# A minibinder against the strands and loops of MazF

MazF is an mRNA interferase, the RNA-cleaving toxin of a bacterial toxin–antitoxin system, and this one comes from Bacillota. The site addressed here was a patch of β-strands and the loops beside them.

Target sequence: MKENWVYRRGDLYLANLGVPVGSKQGGVRPVVVLQNDVGNYYAPTITIAPLTSKIEKKRKQPTHFFLRKAKGLAKPSMVLAEQLDTCDKICVIRYLGRVSKGQMRGIDEAVRIQLGYYIPEQAEKKRQGKYRKDGEEGDG

Starting binder, 63 residues: RSELERRFGIDDDNLATFVSAVKHEKGQDLTVSQLVTEILQRLKRPNTPENRAVLAEGIRRVQ

Predicted complex (target, then binder):
């Protein structure tokens, strides 16, 4: 079962994601651990985002984070936050390394955008002012 | 798509990463044959001559 790995947010692992369905990333590839560390300790699964070295097609999307280099990776890679997935720990093949704290902040931002948690200061102010396109009006 | 990717779902870049990680853990002087055995075990794939040949060729390409 577990290979004595201690999973932490920001860890990079090689994992077998299985046969891809449609546009999902599949196969054996690096993943970055996104799950909170309580879940990393107790759960049989981890939340991950896949990496791809085919970066030409994936640039310039706010849910992508370019990982120029990280310990354990052979080539520059892109983290695909829009391809969040749950991976059973049994599918983890081996530890590769970790991203830096700065890199993890960038990955977190891409994840926040993917999940709709990103609220710019301008949008937050409009929400308090009751703006929405579907008929919500501001105070004024 | 290469035979490696069809059989194992791993492309050359990701195989290079796998090989590098195994060497870091197990030693830099592993032979291609030893790397094949280690990778098949970790992928939980059969240690058949056919699987070994495909992985060996891939490892030679990425080293």
């Amino acid at each position: 079962m577990k290979e004595n790995w201690v999973y932490r947010r920001g860890d990079l692992y090689l994992a077998n994601l299985g046969v891809p369905v449609g546009s999902k990333q599949g196969g054996v590839r690096p993943v970055v651990v996104l799950q909170n560390d309580v879940g990393n300790y107790y759960a049989p699964t981890i939340t991950i985002a896949p990496l791809t070295s085919k970066i030409e097609k994936k640039r310039k999307q706010p849910t992508h984070f370019f990982l120029r280099k990280a310990k354990g990776l052979a080539k520059p890679s892109m983290v695909l936050a829009e391809q969040l997935d749950t991976c059973d720990k049994i599918c983890v093949i081996r530890y590769l390394g970790r991203v830096s704290k700065g890199q993890m902040r960038g990955i977190d931002e891409a994840v926040r955008i993917q999940l709709g948690y990103y609220i710019p200061e301008q949008a937050e102010k409009k929400r308090q002012g009751k703006y929405r396109k579907d008929g919500e009006e501001g105070d004024g | 798509r290469s035979e490696l990717e069809r059989r194992f779902g791993i492309d050359d870049d990701n195989l290079a990463t796998f090989v590098s990680a195994v060497k870091h853990e197990k030693g830099q002087d592993l032979t291609v044959s030893q790397l094949v055995t280690e990778i098949l075990q970790r992928l939980k794939r059969p240690n058949t001559p056919e699987n070994r040949a495909v992985l060996a060729e891939g490892i030679r390409r990425v080293q």

The target's strands presented L14, V28, R29, I93, R94 and L96, and its loops added S53, K54 and the stretch from K71 to K75. The binder met this surface mainly with its second helix and the loop leading into it. All the structures and binding effects described here were computed by a prediction model, and none was measured at the bench. Each mutant was made from the current lead, the best design up to that point, and compared with it.

## The target-facing side of helix 2

The first mutant was D13→M. In the starting binder, D13 hydrogen-bonded to target S53 and formed a salt bridge with target K75, resting against both. The mutation was predicted to be very harmful, and the binder could no longer be placed reliably. Methionine has no carboxylate to offer a hydroxyl or a lysine, which probably made it a poor partner for these polar loops.

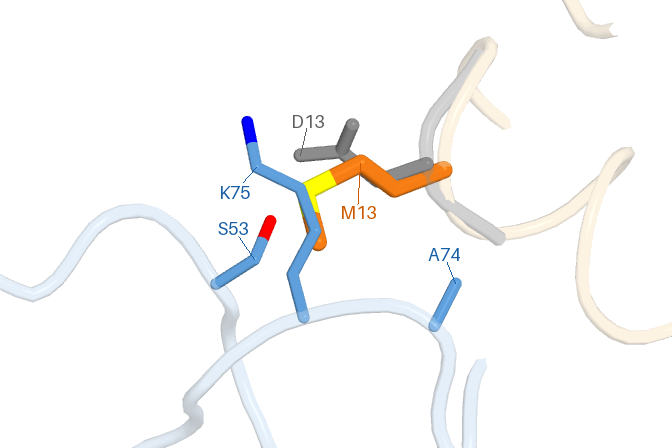
D13→M laid onto the starting pose near target S53, A74 and K75, with the old side chain gray, the new one orange and target residues blue. Only one of the repeated predictions is pictured each time, with dashes for its possible hydrogen bonds; the text counts only contacts that most of the models share.

Next, F8→V was paired with F18→I. Binder F8, in helix 1, only grazed target V28, whereas F18, in helix 2, lay against target L14, I93 and R94. Predicted affinity decreased sharply, and no dependable complex emerged. Shrinking both rings may have cost hydrophobic packing at the interface or within the binder, but the two effects could not be separated.

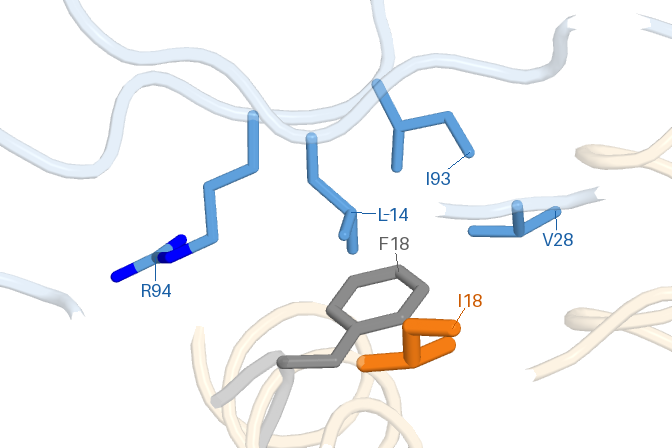
F18→I with target L14, V28, I93 and R94.

A21→Q lengthened a helix 2 residue that sat against target R94 and hydrogen-bonded to it through its own backbone. The predicted effect was strongly negative, with the binding mode left uncertain. The helix seemed to approach the strand so closely here that a methyl group fitted where glutamine could not.

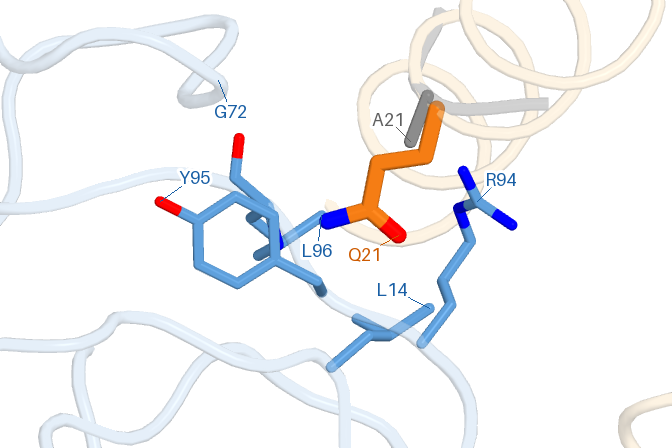
A21→Q laid onto the starting pose beside target L14, R94, Y95 and L96.

Binder N14 hydrogen-bonded to the backbone of target V28 and leaned on target R29. With N14→W, the design was expected to be a much weaker binder, and it found no convincing position on MazF. An indole is unlikely to reproduce the geometry with which a compact amide meets an exposed strand backbone.

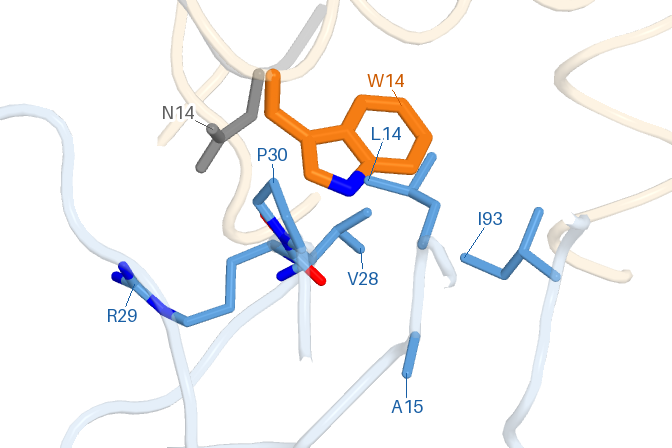
N14→W laid onto the starting pose among target L14, V28, R29 and P30.

S20→L changed a helix 2 serine that had no consistent contact with the target. Predicted affinity increased greatly, and this mutant became the current lead. The leucine settled against target G72, probably adding nonpolar contact with a loop that serine was too short to reach. Meanwhile, binder D13 lost its salt bridge to target K75 and binder A21 its backbone hydrogen bond to target R94, so neither interaction appeared indispensable.

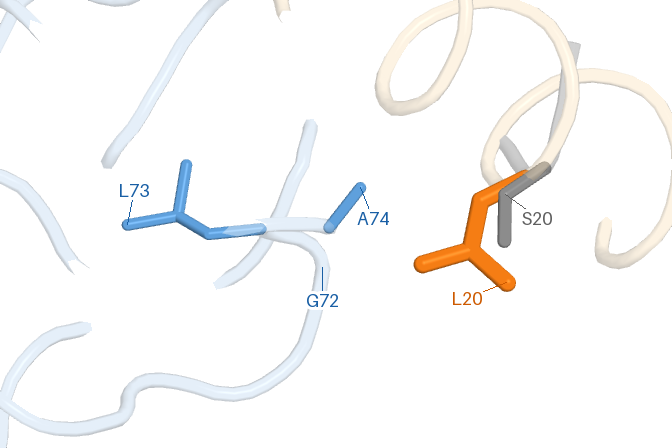
S20→L beside target G72, L73 and A74.

On that background, N14→F was combined with L20→K, replacing both the asparagine at target V28 and R29 and the leucine at target G72. The pair was predicted to be highly deleterious and gave no trustworthy pose. Phenylalanine cannot make the amide's hydrogen bond, and lysine brings charge to a nonpolar contact; either or both could have been responsible.

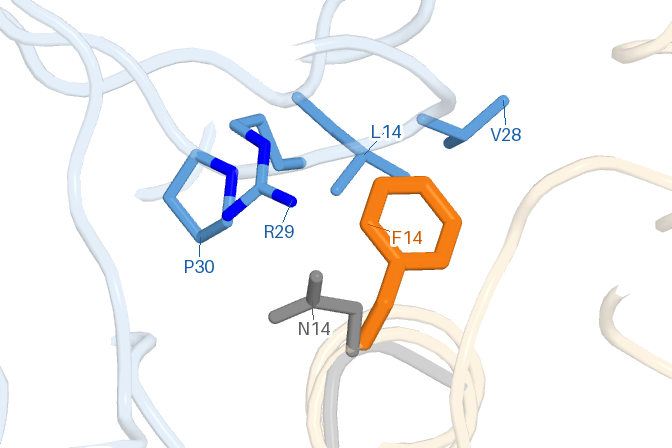
N14→F laid onto the current lead's pose near target L14, V28, R29 and P30.

A21→E put an acid in place of the alanine resting on target R94. The predicted effect was large and negative, and the model could not settle on a complex. Although glutamate can pair with arginine, the likely shortage of space made that opportunity of little use, just as glutamine had seemed too long.

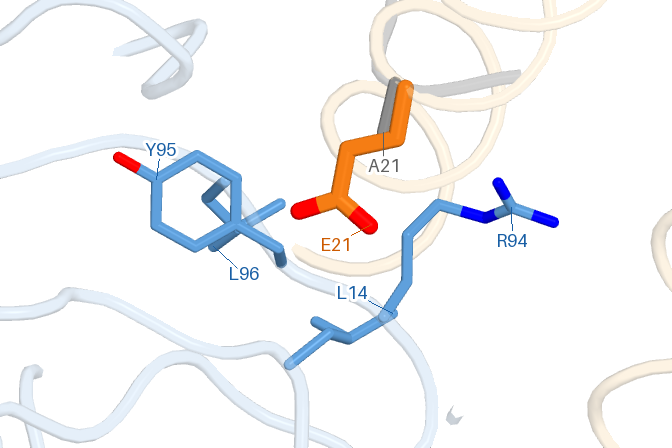
A21→E laid onto the current lead's pose beside target L14, R94, Y95 and L96.

In N14→Y, tyrosine replaced the amide that bonded to the backbone of target V28 and touched target R29. This was predicted to be severely harmful, with no reliable placement. Tyrosine can donate a hydrogen bond, but its hydroxyl lies at the far end of a rigid ring, presumably well beyond the spot the amide occupied.

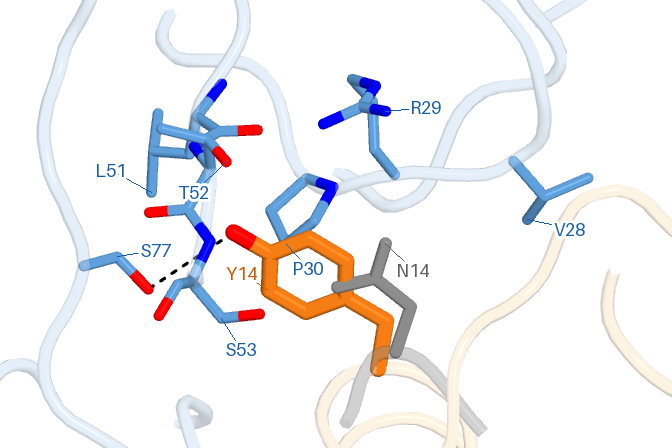
N14→Y with target V28, R29, P30 and S53.

N14→S offered the same target residues, V28 and R29, a small polar side chain. Predicted affinity fell steeply, and the pose was again uncertain. Excess bulk therefore could not be the whole explanation at this position. Serine probably fell short of the backbone, suggesting that asparagine's reach and geometry both mattered.

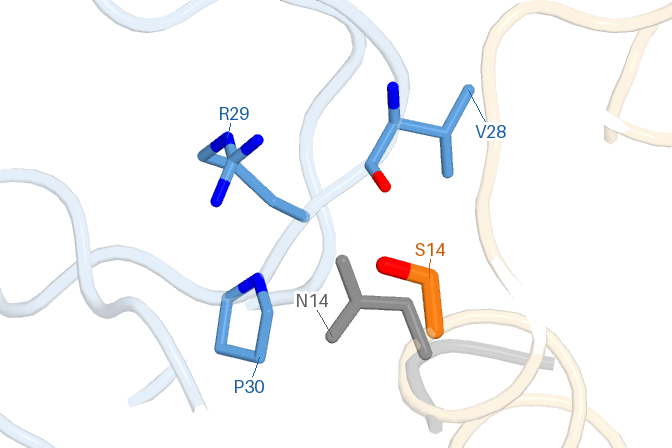
N14→S laid onto the current lead's pose near target V28, R29 and P30.

## The ends of helix 2 and the preceding loop

Toward the C-terminal end of helix 2, E25→P removed a glutamate that formed a salt bridge with target R94. The mutation was predicted to be beneficial and joined L20 in the current lead. Proline only brushed that arginine, but the backbone hydrogen bond from binder A21 to it returned. Proline may have reshaped the end of the helix and improved its seating, though the contacts alone did not fully explain the gain.

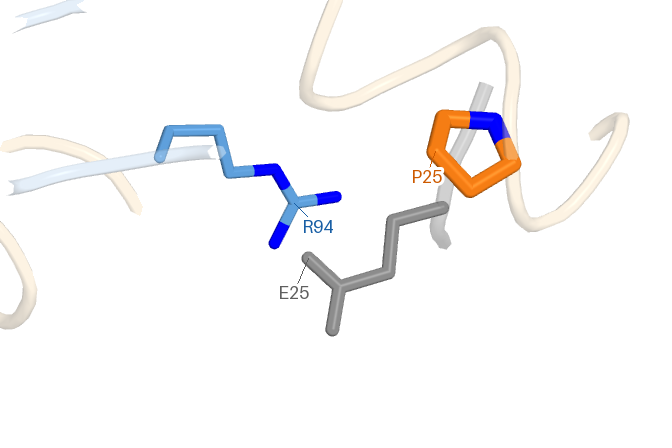
E25→P beside target R94.

At the other end of the helix, D13→K reversed a charge. In the current lead, the aspartate hydrogen-bonded to target S53, lay against target S53 and K75, and paired with target K54. The mutant was expected to be a far weaker binder and could not be positioned with confidence. Like methionine, lysine removed the hydrogen-bond acceptor, and it probably added repulsion from the target's lysines.

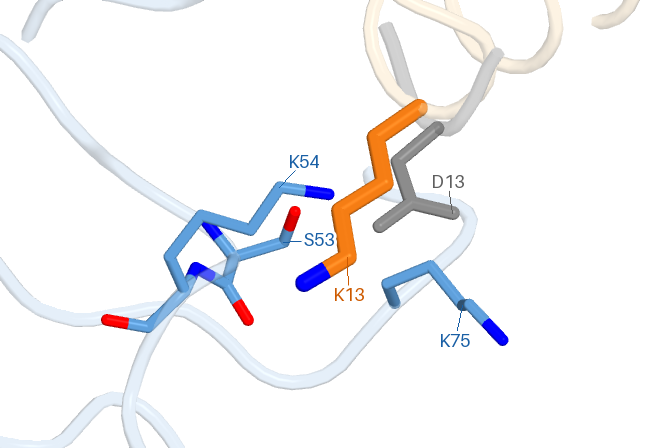
D13→K laid onto the current lead's pose near target S53, K54 and K75.

In the binder loop just before the helix, D11→Y replaced another salt-bridge partner of target K54. The predicted effect was heavily negative, leaving no well-defined complex. An acid seemed to suit this basic patch, although the bulk of tyrosine might also have disturbed the loop.

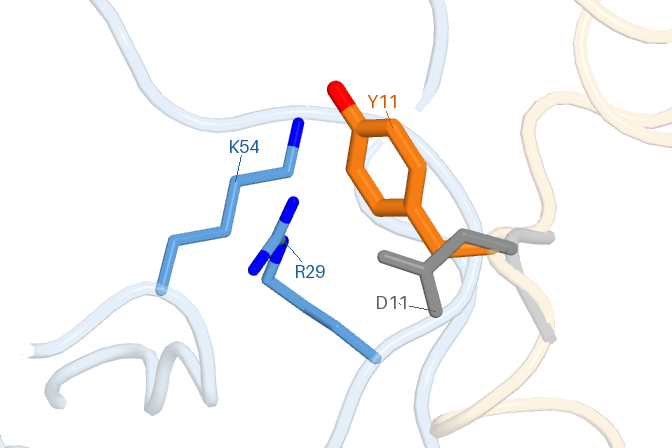
D11→Y with target R29 and K54.

I10→W enlarged the neighbouring loop residue, which nestled against target V28. Predicted affinity decreased markedly, and no credible pose remained. Because binder G9 made a backbone-to-backbone hydrogen bond with the same valine, the loop ran close to the strand, and an indole may have pushed the two apart.

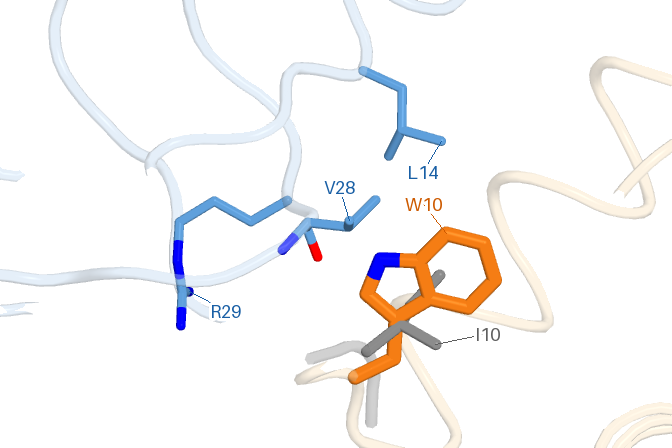
I10→W laid onto the current lead's pose near target L14, V28 and R29.

## Helices 2 and 3 along the target's strands

H24→R and R42→G came together. Binder H24, in helix 2, made only glancing contact with target K71, while R42, in helix 3, lay against target R94, bringing like charges close. The pair was predicted to be helpful, and both mutations were carried into the current lead.

Binder R24 now hydrogen-bonded to the backbone of target L96, and G42 just skimmed target I93. Binder F18 gained contact with target R94, and L20 shifted from target G72 to A74. The salt bridge from binder D13 to target K54 disappeared, as did the backbone bond from binder A21 to target R94. Relief of charge repulsion was a plausible contributor, but neither mutation had been made alone.

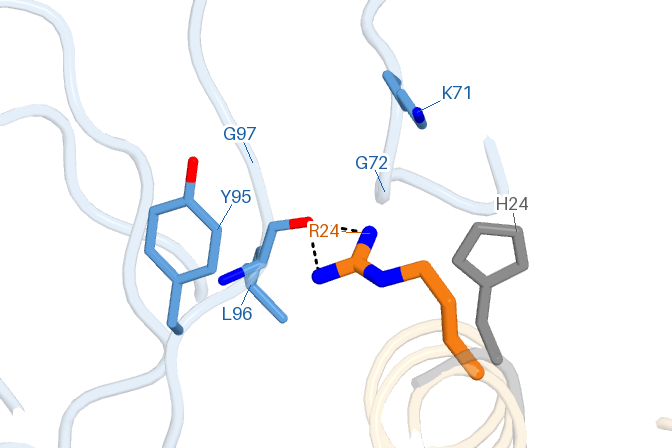
H24→R with target K71, G72, Y95, L96 and G97.

A21→W placed the largest side chain where alanine still touched target R94. It was predicted to be strongly deleterious, and the binder had no clear seat on the target. Amide, acid and aromatic replacements had now behaved alike, pointing to size as the probable common cause.

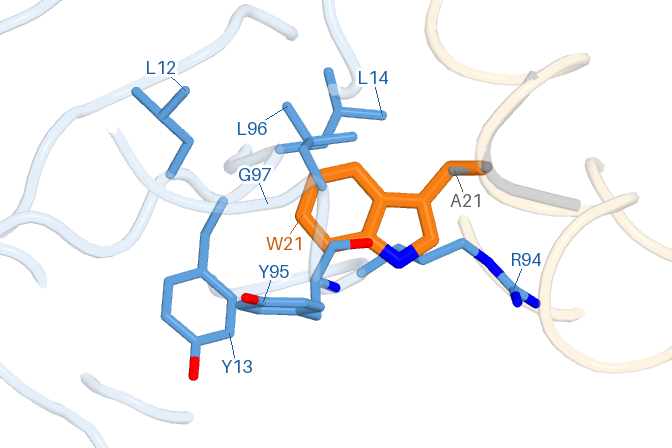
A21→W laid onto the current lead's pose among target L14, R94, Y95 and L96.

N14→E exchanged the asparagine at target V28 and R29 for a longer, acidic residue. This mutant was expected to bind much more weakly, and its orientation was unresolved. Charged glutamate cannot donate a side-chain hydrogen bond, and any attraction to the arginine apparently failed to make up for the amide's fit to the backbone.

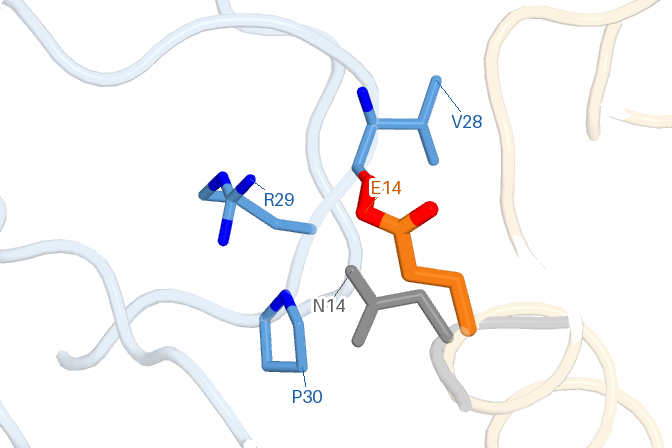
N14→E beside target V28, R29 and P30.

V22→D was then made with R24→V. Binder V22 had rested on target R94, and R24 had bonded to the backbone of target L96. Together the mutations were predicted to be very harmful. Neither new residue kept a persistent target contact, and binder F18 and L20 lost their packing against target R94 and A74, respectively. Aspartate at a hydrophobic position, or two residues poorly suited to a helix, may have unsettled helix 2, but the blame could not be assigned to either alone.

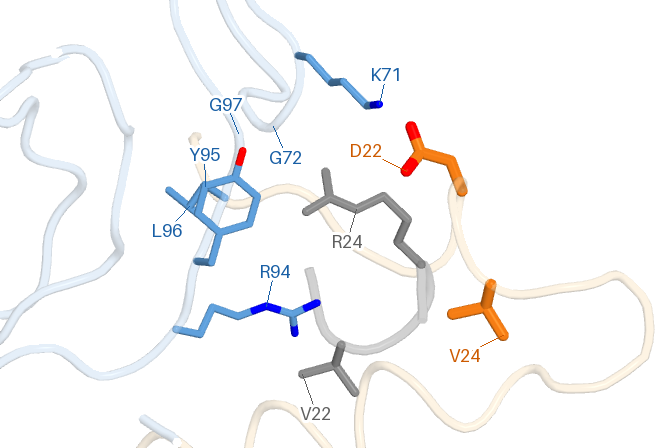
V22→D and R24→V with target K71, R94, Y95 and L96.

R24→E reversed the charge of the residue that reached the backbone of target L96. The mutation was predicted to be roughly neutral, so the current lead kept arginine. Glutamate lightly touched target K71, binder L20 moved from target A74 back to G72, and binder A21 regained its backbone bond to target R94. The two arrangements seemed about equally acceptable. The arginine's hydrogen bond thus looked dispensable, which hinted, without proving, that R42→G and V22→D had mattered more in their respective pairs.

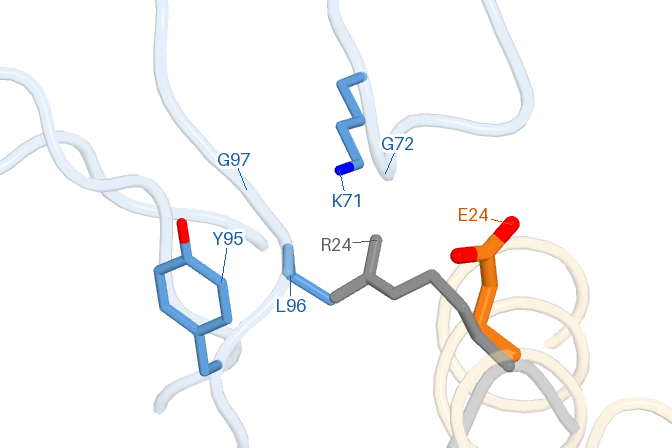
R24→E with target K71, G72, Y95, L96 and G97.

## The interface as a whole

The best design carried S20→L, H24→R, E25→P and R42→G. It was expected to be a much stronger binder than the starting design, and its interface was modelled with confidence.

Its sequence: RSELERRFGIDDDNLATFVLAVKRPKGQDLTVSQLVTEILQGLKRPNTPENRAVLAEGIRRVQ

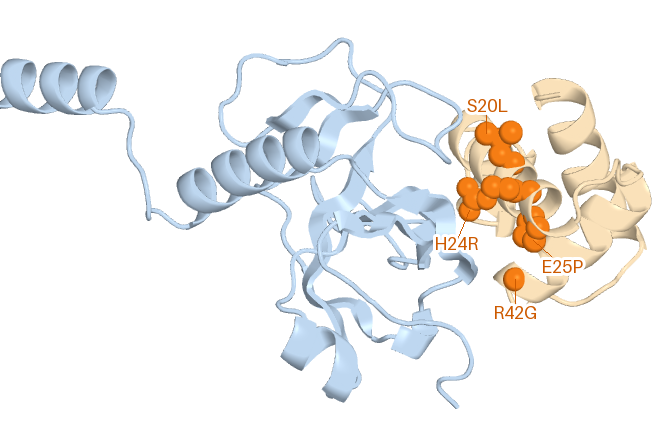
The whole final complex, with MazF pale blue, the binder pale orange and the side chains that differ from the start shown as orange spheres.

The predictions favored a close polar fit around target V28, whose backbone bonded to binder G9 and N14. Position 14 called for asparagine, with aromatic, smaller and acidic replacements all faring badly, and position 10 preferred isoleucine to tryptophan. Aspartates were favored at binder positions 11 and 13, the first pairing with target K54 and the second bonding to target S53.

Along helix 2, the favored design kept F18 against target L14, I93 and R94, and V22 against that same arginine, although both were changed only in double mutants. Leucine suited binder position 20, beside the target loop from G72 to A74, while position 21 was best left as a small alanine. Binder T17 bonded to the backbone of target A74, L43 touched target V28, and K44 bonded to the backbone of target I90, but these three were never varied.

The edge allowed more freedom: binder position 24 accepted either charge, and proline was preferred to glutamate at 25. Overall, the predictions favored keeping the short hydrogen-bonding side chains and extending nonpolar contact at position 20, while avoiding bulk at 10 and 21, loss of the acids at 11 and 13 and, more tentatively, a positive charge at 42 beside target R94.